# Predicted binding of minibinder variants to a maleylpyruvate isomerase family mycothiol-dependent enzyme

Target, a maleylpyruvate isomerase family mycothiol-dependent enzyme from unclassified Streptomyces: MRLNAVLDPFHESTERFIATVRTLSDAQIRQPSLVPPWTRGHTITHVARAGDSLCRLLAWARSVVETPQYSSMESRAAEIDAGAARPTAELVADVAAGADRFAEAVRALPEDAWQAEVRMRTGELRTPHTLVPARLRELEVHHADLAAGYGFADIPPAAAR
Starting minibinder: DDKAFLAMYYVVALQAFKPELSNVANVKDALAYLENSDNPLAQAFVKAYKEKGGVTKDDFKKLLDEFGLDEDEDFDDLI

This is the structural model for those sequences.
Amino acid sequence: MRLNAVLDPFHESTERFIATVRTLSDAQIRQPSLVPPWTRGHTITHVARAGDSLCRLLAWARSVVETPQYSSMESRAAEIDAGAARPTAELVADVAAGADRFAEAVRALPEDAWQAEVRMRTGELRTPHTLVPARLRELEVHHADLAAGYGFADIPPAAAR
Amino acid sequence: DDKAFLAMYYVVALQAFKPELSNVANVKDALAYLENSDNPLAQAFVKAYKEKGGVTKDDFKKLLDEFGLDEDEDFDDLI
Repeated sequence: MRLNAVLDPFHESTERFIATVRTLSDAQIRQPSLVPPWTRGHTITHVARAGDSLCRLLAWARSVVETPQYSSMESRAAEIDAGAARPTAELVADVAAGADRFAEAVRALPEDAWQAEVRMRTGELRTPHTLVPARLRELEVHHADLAAGYGFADIPPAAAR
Repeated sequence: DDKAFLAMYYVVALQAFKPELSNVANVKDALAYLENSDNPLAQAFVKAYKEKGGVTKDDFKKLLDEFGLDEDEDFDDLI
């Protein structure tokens, strides 16, 4: 697997997402997304925290020490709620920093760890090969959820794999 | 059409993990995209959705099989 072939679509999806978030005022951040009861701020915060949750699964694959996506569903919800009302600039910085962490985790994964099984919060066993496409789907779907003019027709084919 | 596949995936995944949200605006947008698509699988998906009020993971697998697609889908809990 060529890392650039995997990471380039990820960076492109992330930058499209951030570009849309930058168009939103602080007031618009607090308005509903297309997925009630989440506001746009909830959706953006989830995108950032979900990226870190996948980094924990990549670390699990690398170390063979269990690091689950979330410590609990209550902690997951609390992190989303805590971040939801932040200003646009802070949300952008959060997503951008998280993208750097995700890319680094992917680059740091040794060849033999790509086959290691980790457990998703749903209980499903997966390998890192499936987690990078899952991140792309999350970015594009939640981009559409923002109610900011981006829909399924706008998703590039490369990101829909 | 990879975008049609993602729209179908989204509808199925949301129904599987958050069934209380299956009629939200973004699901309607995904179905509208699929309905306007020239893709025969997308048309079959929309038809199945309208007939049953949804498309389960098993329904989706059957549709894929009918179109000769050997897809083993991992469904993410997106919310």

All structures and binding outcomes below were computed from predicted interfaces; none has been measured.

1. Against the starting design, which was the first reference, the variant with Ala7 to Leu and Tyr10 to Phe was predicted to lose on affinity by a wide margin. Both residues sit on the binder's helix 1. Ala7 had packed against the target's Phe152, while Tyr10 had packed against Val141 and Phe152 and hydrogen-bonded to Asp145. The variant could not be placed with confidence, so its new contacts are unknown. Phenylalanine lacks the hydroxyl that tyrosine can offer Asp145, which may have contributed, but the two replacements were not separated. The starting design remained the best so far.

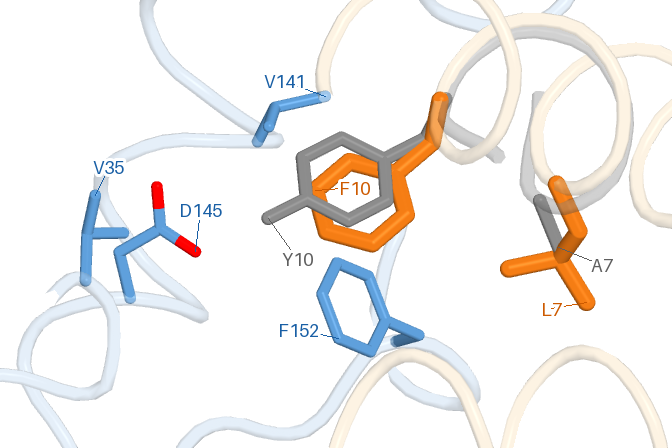
Close-up of Ala7 to Leu and Tyr10 to Phe, with the old side chains in gray, the new ones in orange and target residues Val35, Val141, Asp145 and Phe152 in blue. Each close-up shows one of several predicted models, with close polar atoms joined by dashes; the description keeps to bonds found in a majority of the models.

2. The variant combining Leu78 to Val and Ile79 to Leu, set against the best design so far, was predicted to match it. These residues lie in the binder's C-terminal loop. Leu78 had packed on the target's Val141, with backbone hydrogen bonds to His46 and His142; Val78 kept only the bond to His142. Leu79 still packed on Val35 and Trp38 and kept its backbone bond to Arg76, but lost the one to Arg121. All four side chains are nonpolar, which may be why so little changed. The starting design was retained.

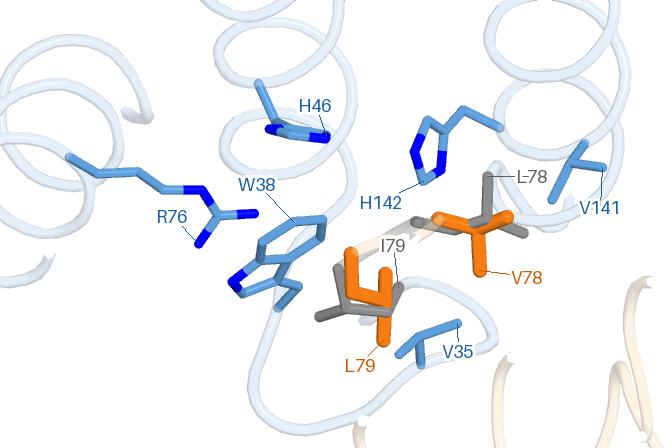
Close-up of Leu78 to Val and Ile79 to Leu, with target residues Val35, Trp38, His46, Arg76, Val141 and His142.

3. With Ala25 to Leu and Asn26 to Gln in place, predicted binding went down. Both positions are at the start of the binder's helix 2. Ala25 had made only slight contact with the target's Leu34; Asn26 had packed on Leu34 and hydrogen-bonded to Asp145. No reliable placement was obtained for the variant, so the fate of these contacts is unclear. Both new side chains are longer, and the extra length may have fitted poorly here. The pair was not carried forward.

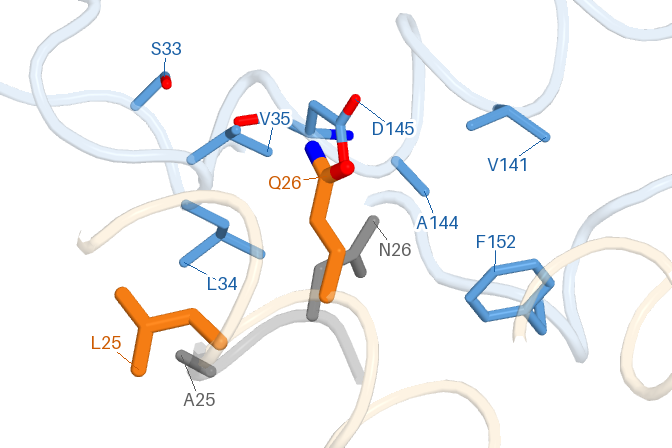
Close-up of Ala25 to Leu and Asn26 to Gln, the variant laid onto the earlier design's pose, with target residues Ser33, Leu34, Val35, Val141, Ala144, Asp145 and Phe152.

4. With Tyr33 to Arg in place, the binder was predicted to underperform the best design so far by a large margin. Tyr33, on helix 2, had packed against the target's Ala153. The model gave no dependable position for the variant, so Arg33 cannot be assigned any contact. Since this was the only replacement, the predicted loss belongs to it. Exchanging an aromatic ring for a charged chain beside a small nonpolar residue is a plausible cause. The starting design stayed in place.

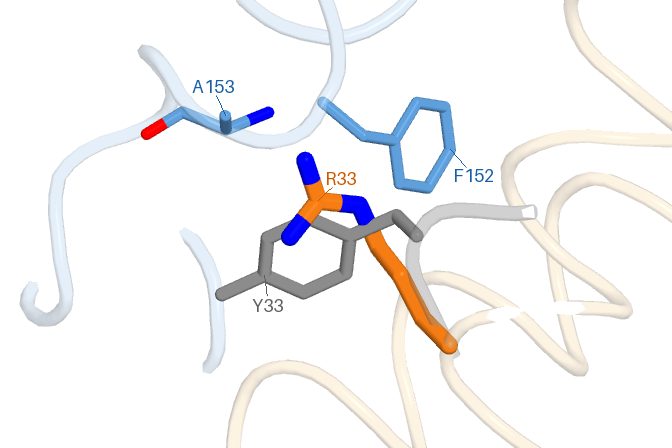
Close-up of Tyr33 to Arg, with target residues Phe152 and Ala153.

5. For the variant with Asn26 to Thr, Leu78 to Glu and Ile79 to Thr, predicted affinity was greatly diminished relative to the best design so far. Asn26 had bonded to the target's Asp145 and packed on Leu34. In the C-terminal loop, Leu78 had packed on Val141 and Ile79 on Val35 and Trp38. The variant's pose was too uncertain to show what replaced these contacts. Putting a charged and a polar side chain where two nonpolar ones had packed probably hurt, though the share of each replacement is unknown. None was kept.

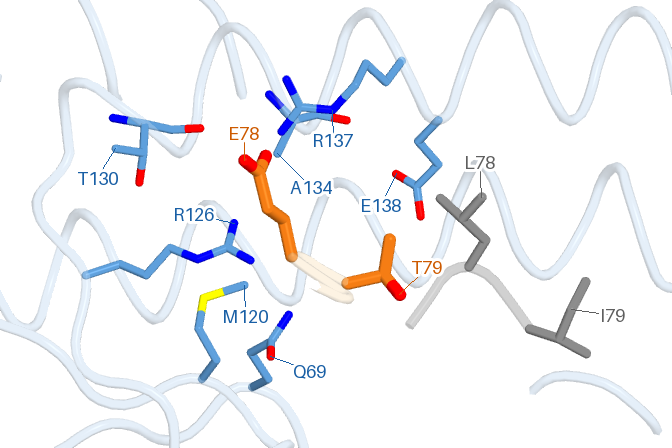
Close-up of Leu78 to Glu and Ile79 to Thr, the variant laid onto the earlier design's pose, with target residues Gln69, Met120, Arg126, Thr130, Ala134, Arg137 and Glu138.

6. Against the best design so far, the variant with Lys3 to Arg, Tyr9 to Asp and Asp29 to Val was predicted to win on affinity, and by a large margin. On helix 1, Arg3 kept the side-chain hydrogen bond to the backbone of the target's Ala153 and packed on Ile155 and Pro157. Tyr9 had packed on Arg137, whereas Asp9 made no steady contact. On helix 2, Val29 only grazed Leu34 and Phe152. Elsewhere, Tyr10 moved its packing from Phe152 to His142 and Asp145, and Phe17 gained Met73. These modest changes do not explain so large a gain, and the three replacements were never separated. All three were carried forward in the new best design.

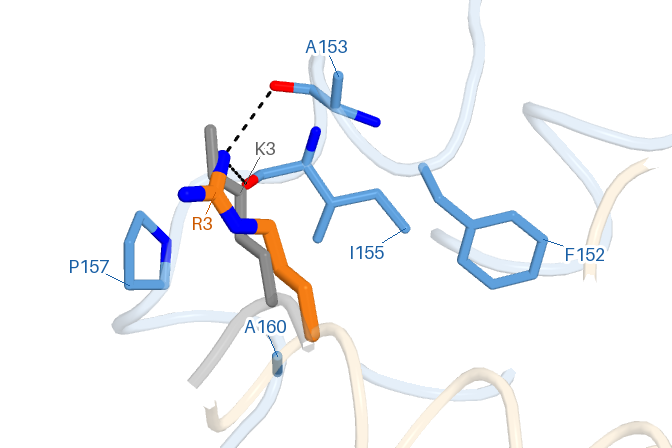
Close-up of Lys3 to Arg, with target residues Phe152, Ala153, Ile155, Pro157 and Ala160.

7. The variant carrying Leu21 to Gly and Asp77 to Asn, set against the best design so far, was predicted to underperform it severely. Leu21, in a loop, had barely met the target's Pro36, and Gly21 did the same. Asp77, in the C-terminal loop, had packed on Arg121 and Thr122 and formed a salt bridge with Arg121; Asn77 packed on Met120 instead. Being neutral, asparagine cannot replace that salt bridge, a likely part of the loss. Lys57 also lost its salt bridge with Glu124. The best design was unchanged.

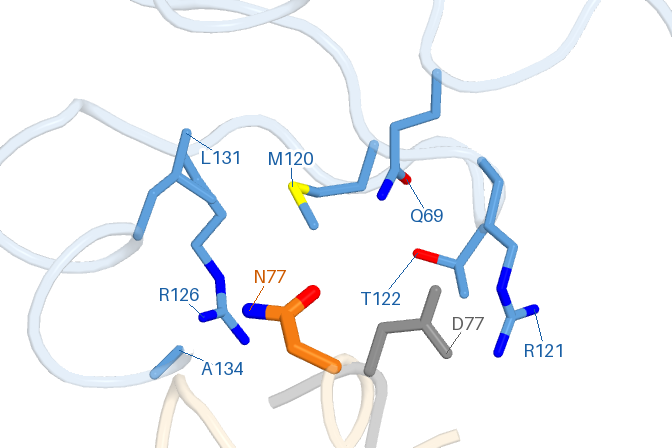
Close-up of Asp77 to Asn, with target residues Gln69, Met120, Arg121, Thr122, Arg126, Leu131 and Ala134.

8. With Asp2 to Pro, Asp74 to Asn and Asp77 to Lys together, predicted binding went down sharply. On helix 1, Pro2 kept the packing on the target's Ala160 and Arg161 and added Pro157. In the C-terminal loop, Asp74 had formed a salt bridge with Arg126, but Asn74 made no steady contact. Lys77 only brushed Met120 and Arg121, where Asp77 had held a salt bridge with Arg121. Losing negative charge beside two arginines probably weakened binding, although the replacements came as a set. None was kept.

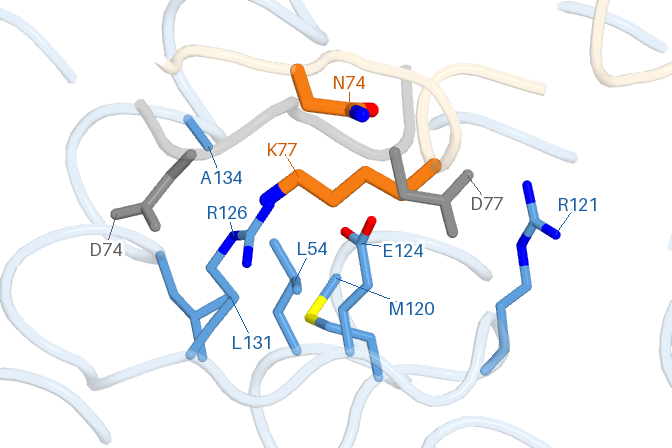
Close-up of Asp74 to Asn and Asp77 to Lys, with target residues Leu54, Met120, Arg121, Glu124, Arg126, Leu131 and Ala134.

9. With Tyr33 to Phe and Leu78 to Phe in place, the binder was predicted to outperform the best design so far, a plain gain. On helix 2, Phe33 packed on the target's Phe152 and Ala153, just as Tyr33 had. In the C-terminal loop, Phe78 kept the packing on Arg137, Glu138 and Val141 and the backbone bond to His142, and added a backbone bond to His46. The larger nonpolar ring at position 78 may have helped, but the pair was tested only together. Both replacements were carried forward.

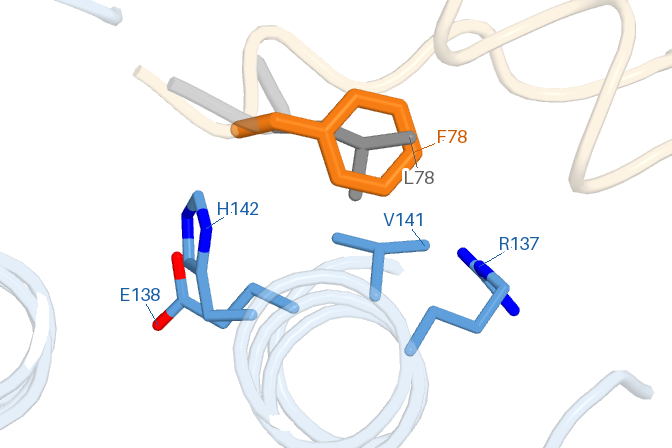
Close-up of Leu78 to Phe, with target residues Arg137, Glu138, Val141 and His142.

10. For Ala25 to Pro, predicted affinity improved over the best design so far, again plainly. The residue opens helix 2. Ala25 had packed on the target's Leu34; Pro25 kept that contact and added Pro36. As the only replacement, it accounts for the predicted gain, and its larger nonpolar surface is a reasonable explanation. Pro25 was carried forward.

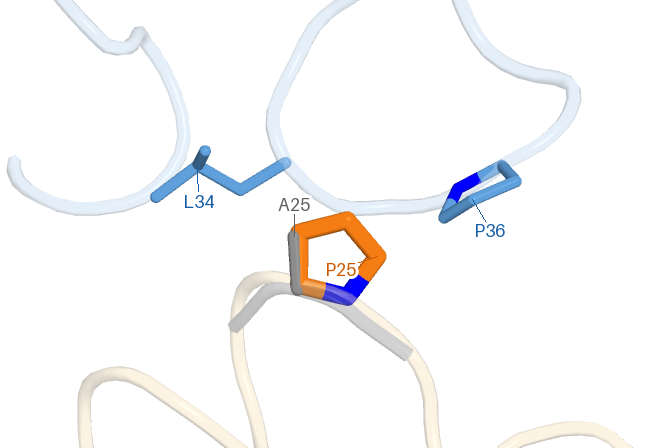
Close-up of Ala25 to Pro, with target residues Leu34 and Pro36.

11. Against the best design so far, the variant with Arg3 to Gln, Lys57 to Arg and Ile79 to Leu was predicted to tie on affinity. Gln3 kept the side-chain hydrogen bond to the backbone of the target's Ala153 and added one to that of Ile155, while giving up packing on Ile155. On helix 4, Arg57 preserved the salt bridge with Glu124. Leu79 still packed on Trp38 and kept its backbone bond to Arg121. Each replacement resembled the original in polarity or charge, which fits the small effect. The previous best stood.

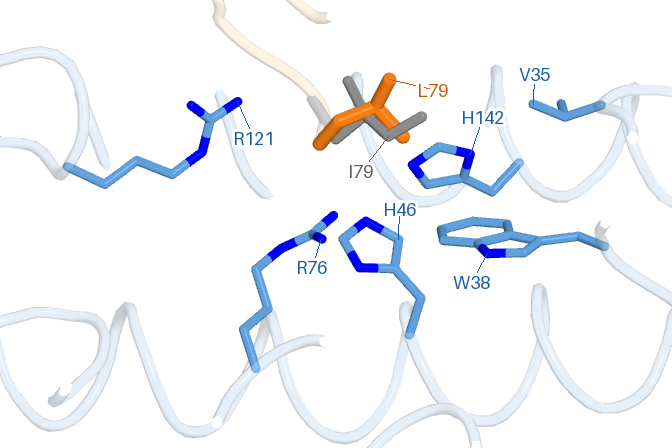
Close-up of Ile79 to Leu, with target residues Val35, Trp38, His46, Arg76, Arg121 and His142.

12. The variant with the single replacement Phe78 to Tyr, set against the best design so far, was predicted to match it. Tyr78 kept the packing on the target's Arg137, Glu138 and Val141 and both backbone bonds, to His46 and His142. Elsewhere, Phe17 gained packing on Arg76 and Lys57 lost its salt bridge with Glu124. The aromatic ring was retained, and the added hydroxyl seems to have made little difference. Phe78 stayed in the best design.

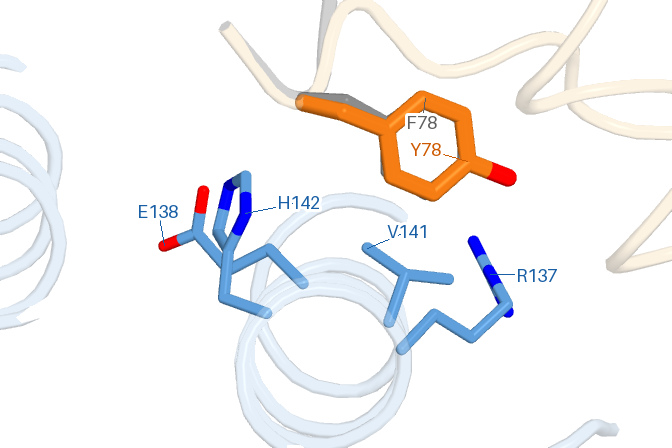
Close-up of Phe78 to Tyr, with target residues Arg137, Glu138, Val141 and His142.

13. With Phe17 to Tyr, Lys57 to Tyr and Asp77 to Tyr together, predicted binding went down by a large margin, and the binder's pose shifted. Phe17, on helix 1, had packed on the target's Met73 and Arg121; Tyr17 hydrogen-bonded to Arg76. Tyr57 made no steady contact, ending the salt bridge with Glu124. Tyr77 packed on Arg137 and Val141, leaving Arg121 without its salt bridge from position 77. The loss of charged pairs may have mattered, but the shift prevents any finer assignment. The best design was unchanged.

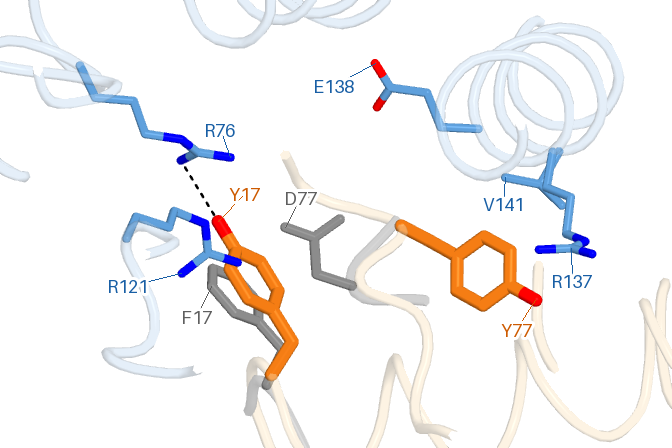
Close-up of Phe17 to Tyr and Asp77 to Tyr, the old binder laid onto the new pose, with target residues Arg76, Arg121, Arg137, Glu138 and Val141.

14. With Arg3 to Leu and Phe75 to Tyr in place, the binder was predicted to match the best design so far. Leu3 lost the side-chain hydrogen bond to the backbone of the target's Ala153 but still packed on Ile155. Tyr75, in the C-terminal loop, kept its backbone bond to Arg126. Leucine's nonpolar contact may have offset the lost hydrogen bond. Neither replacement was adopted.

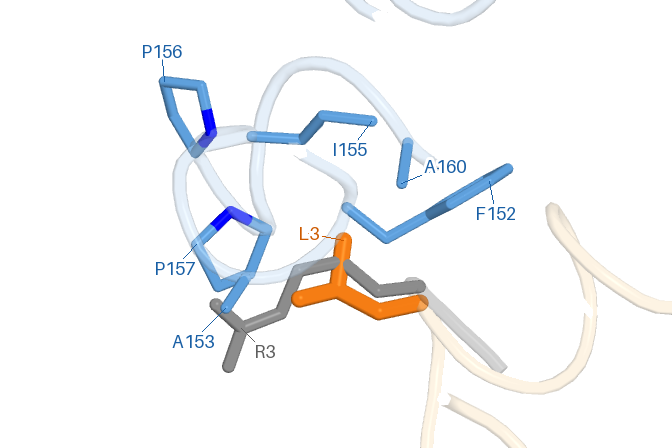
Close-up of Arg3 to Leu, with target residues Phe152, Ala153, Ile155, Pro156, Pro157 and Ala160.

15. For Lys57 to Ile and Asp74 to Arg, predicted affinity was diminished relative to the best design so far. Ile57 made no steady contact, so the salt bridge with the target's Glu124 was gone. Asp74 had packed on Arg126 and formed a salt bridge with it; Arg74 only skimmed Ala160 and Arg161. Reversing the charge opposite Arg126 is a likely contributor, though the two replacements were not separated. The best design stayed as it was.

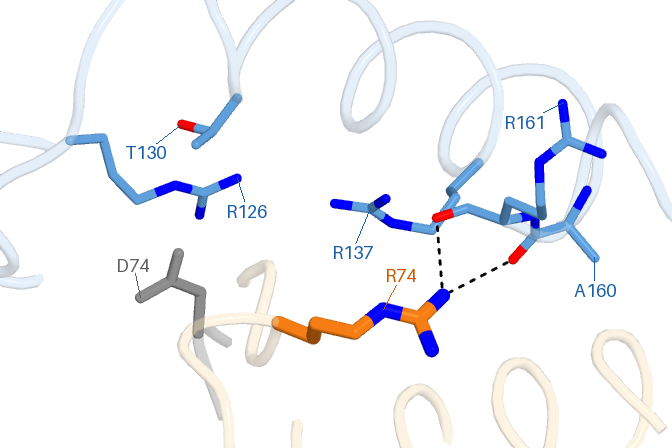
Close-up of Asp74 to Arg, with target residues Arg126, Thr130, Arg137, Ala160 and Arg161.

16. Against the best design so far, the variant with Arg3 to Phe, Asp76 to Glu and Phe78 to Tyr was predicted to lose on affinity by a wide margin. Phe3 lost the hydrogen bond to the backbone of the target's Ala153 but packed on Ile155, Pro156, Pro157 and Ala160. Glu76 kept the salt bridges with Arg126 and Arg137, and Tyr78 kept all of Phe78's contacts. Tyr78 alone had been neutral, so suspicion falls on the other two or on the combination. The listed contacts do not settle which. The variant was not kept.

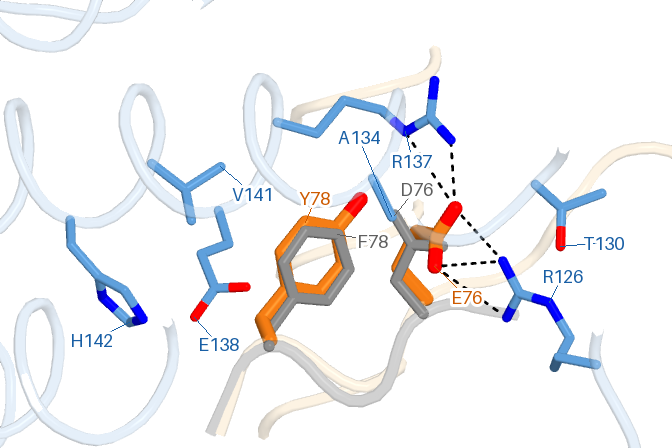
Close-up of Asp76 to Glu and Phe78 to Tyr, with target residues Arg126, Thr130, Ala134, Arg137, Glu138, Val141 and His142.

The best design overall was the one that added Pro25, predicted to bind far better than the starting design. It carries Arg3, Asp9, Pro25, Val29, Phe33 and Phe78.

Final design: DDRAFLAMDYVVALQAFKPELSNVPNVKVALAFLENSDNPLAQAFVKAYKEKGGVTKDDFKKLLDEFGLDEDEDFDDFI

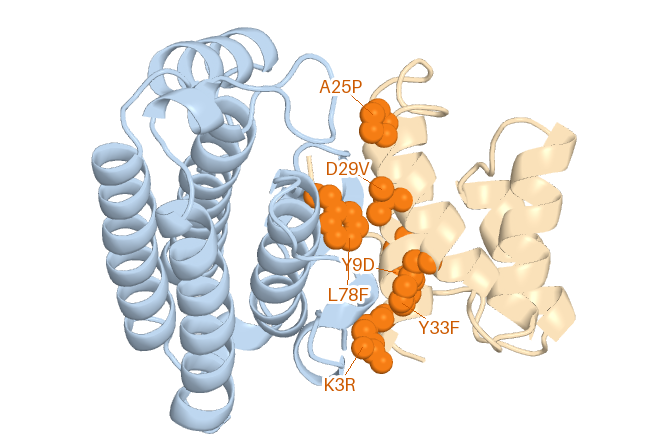
The whole final complex, with the target in pale blue, the binder in pale orange and the side chains that differ from the start as orange spheres.

Taken together, the predictions favor a binder with an acidic, partly nonpolar C-terminal loop and two helices that supply nonpolar and hydrogen-bonding side chains. In the loop, Asp74, Asp76 and Asp77 face the target's Arg126, Arg137 and Arg121. Every variant that removed the acid at 74 or 77 was predicted to do worse, though always alongside other replacements. Neutral or positive side chains are therefore best avoided there. Whether Glu suits position 76 is unresolved.

At position 78, the predictions favor a nonpolar or aromatic side chain: Phe and Tyr were equivalent. At position 79, Ile and Leu appear interchangeable. Polar or charged choices at these two positions appeared only in a losing combination.

On helix 2, Pro25 suits the nonpolar patch at Leu34 and Pro36, and an aromatic residue suits position 33 beside Phe152 and Ala153, where Arg was strongly disfavored. Asn26, which reaches Asp145, is best kept, as is the pairing of Ala7 and Tyr10 on helix 1; the evidence for each comes from combined replacements.

Position 3 looks tolerant, since Arg, Gln and Leu gave similar predictions, but Phe there remains doubtful. A positive residue at 57 can pair with Glu124, yet that salt bridge was also lost in a variant that tied, so it may not be essential. The separate roles of Asp9 and Val29 remain unknown.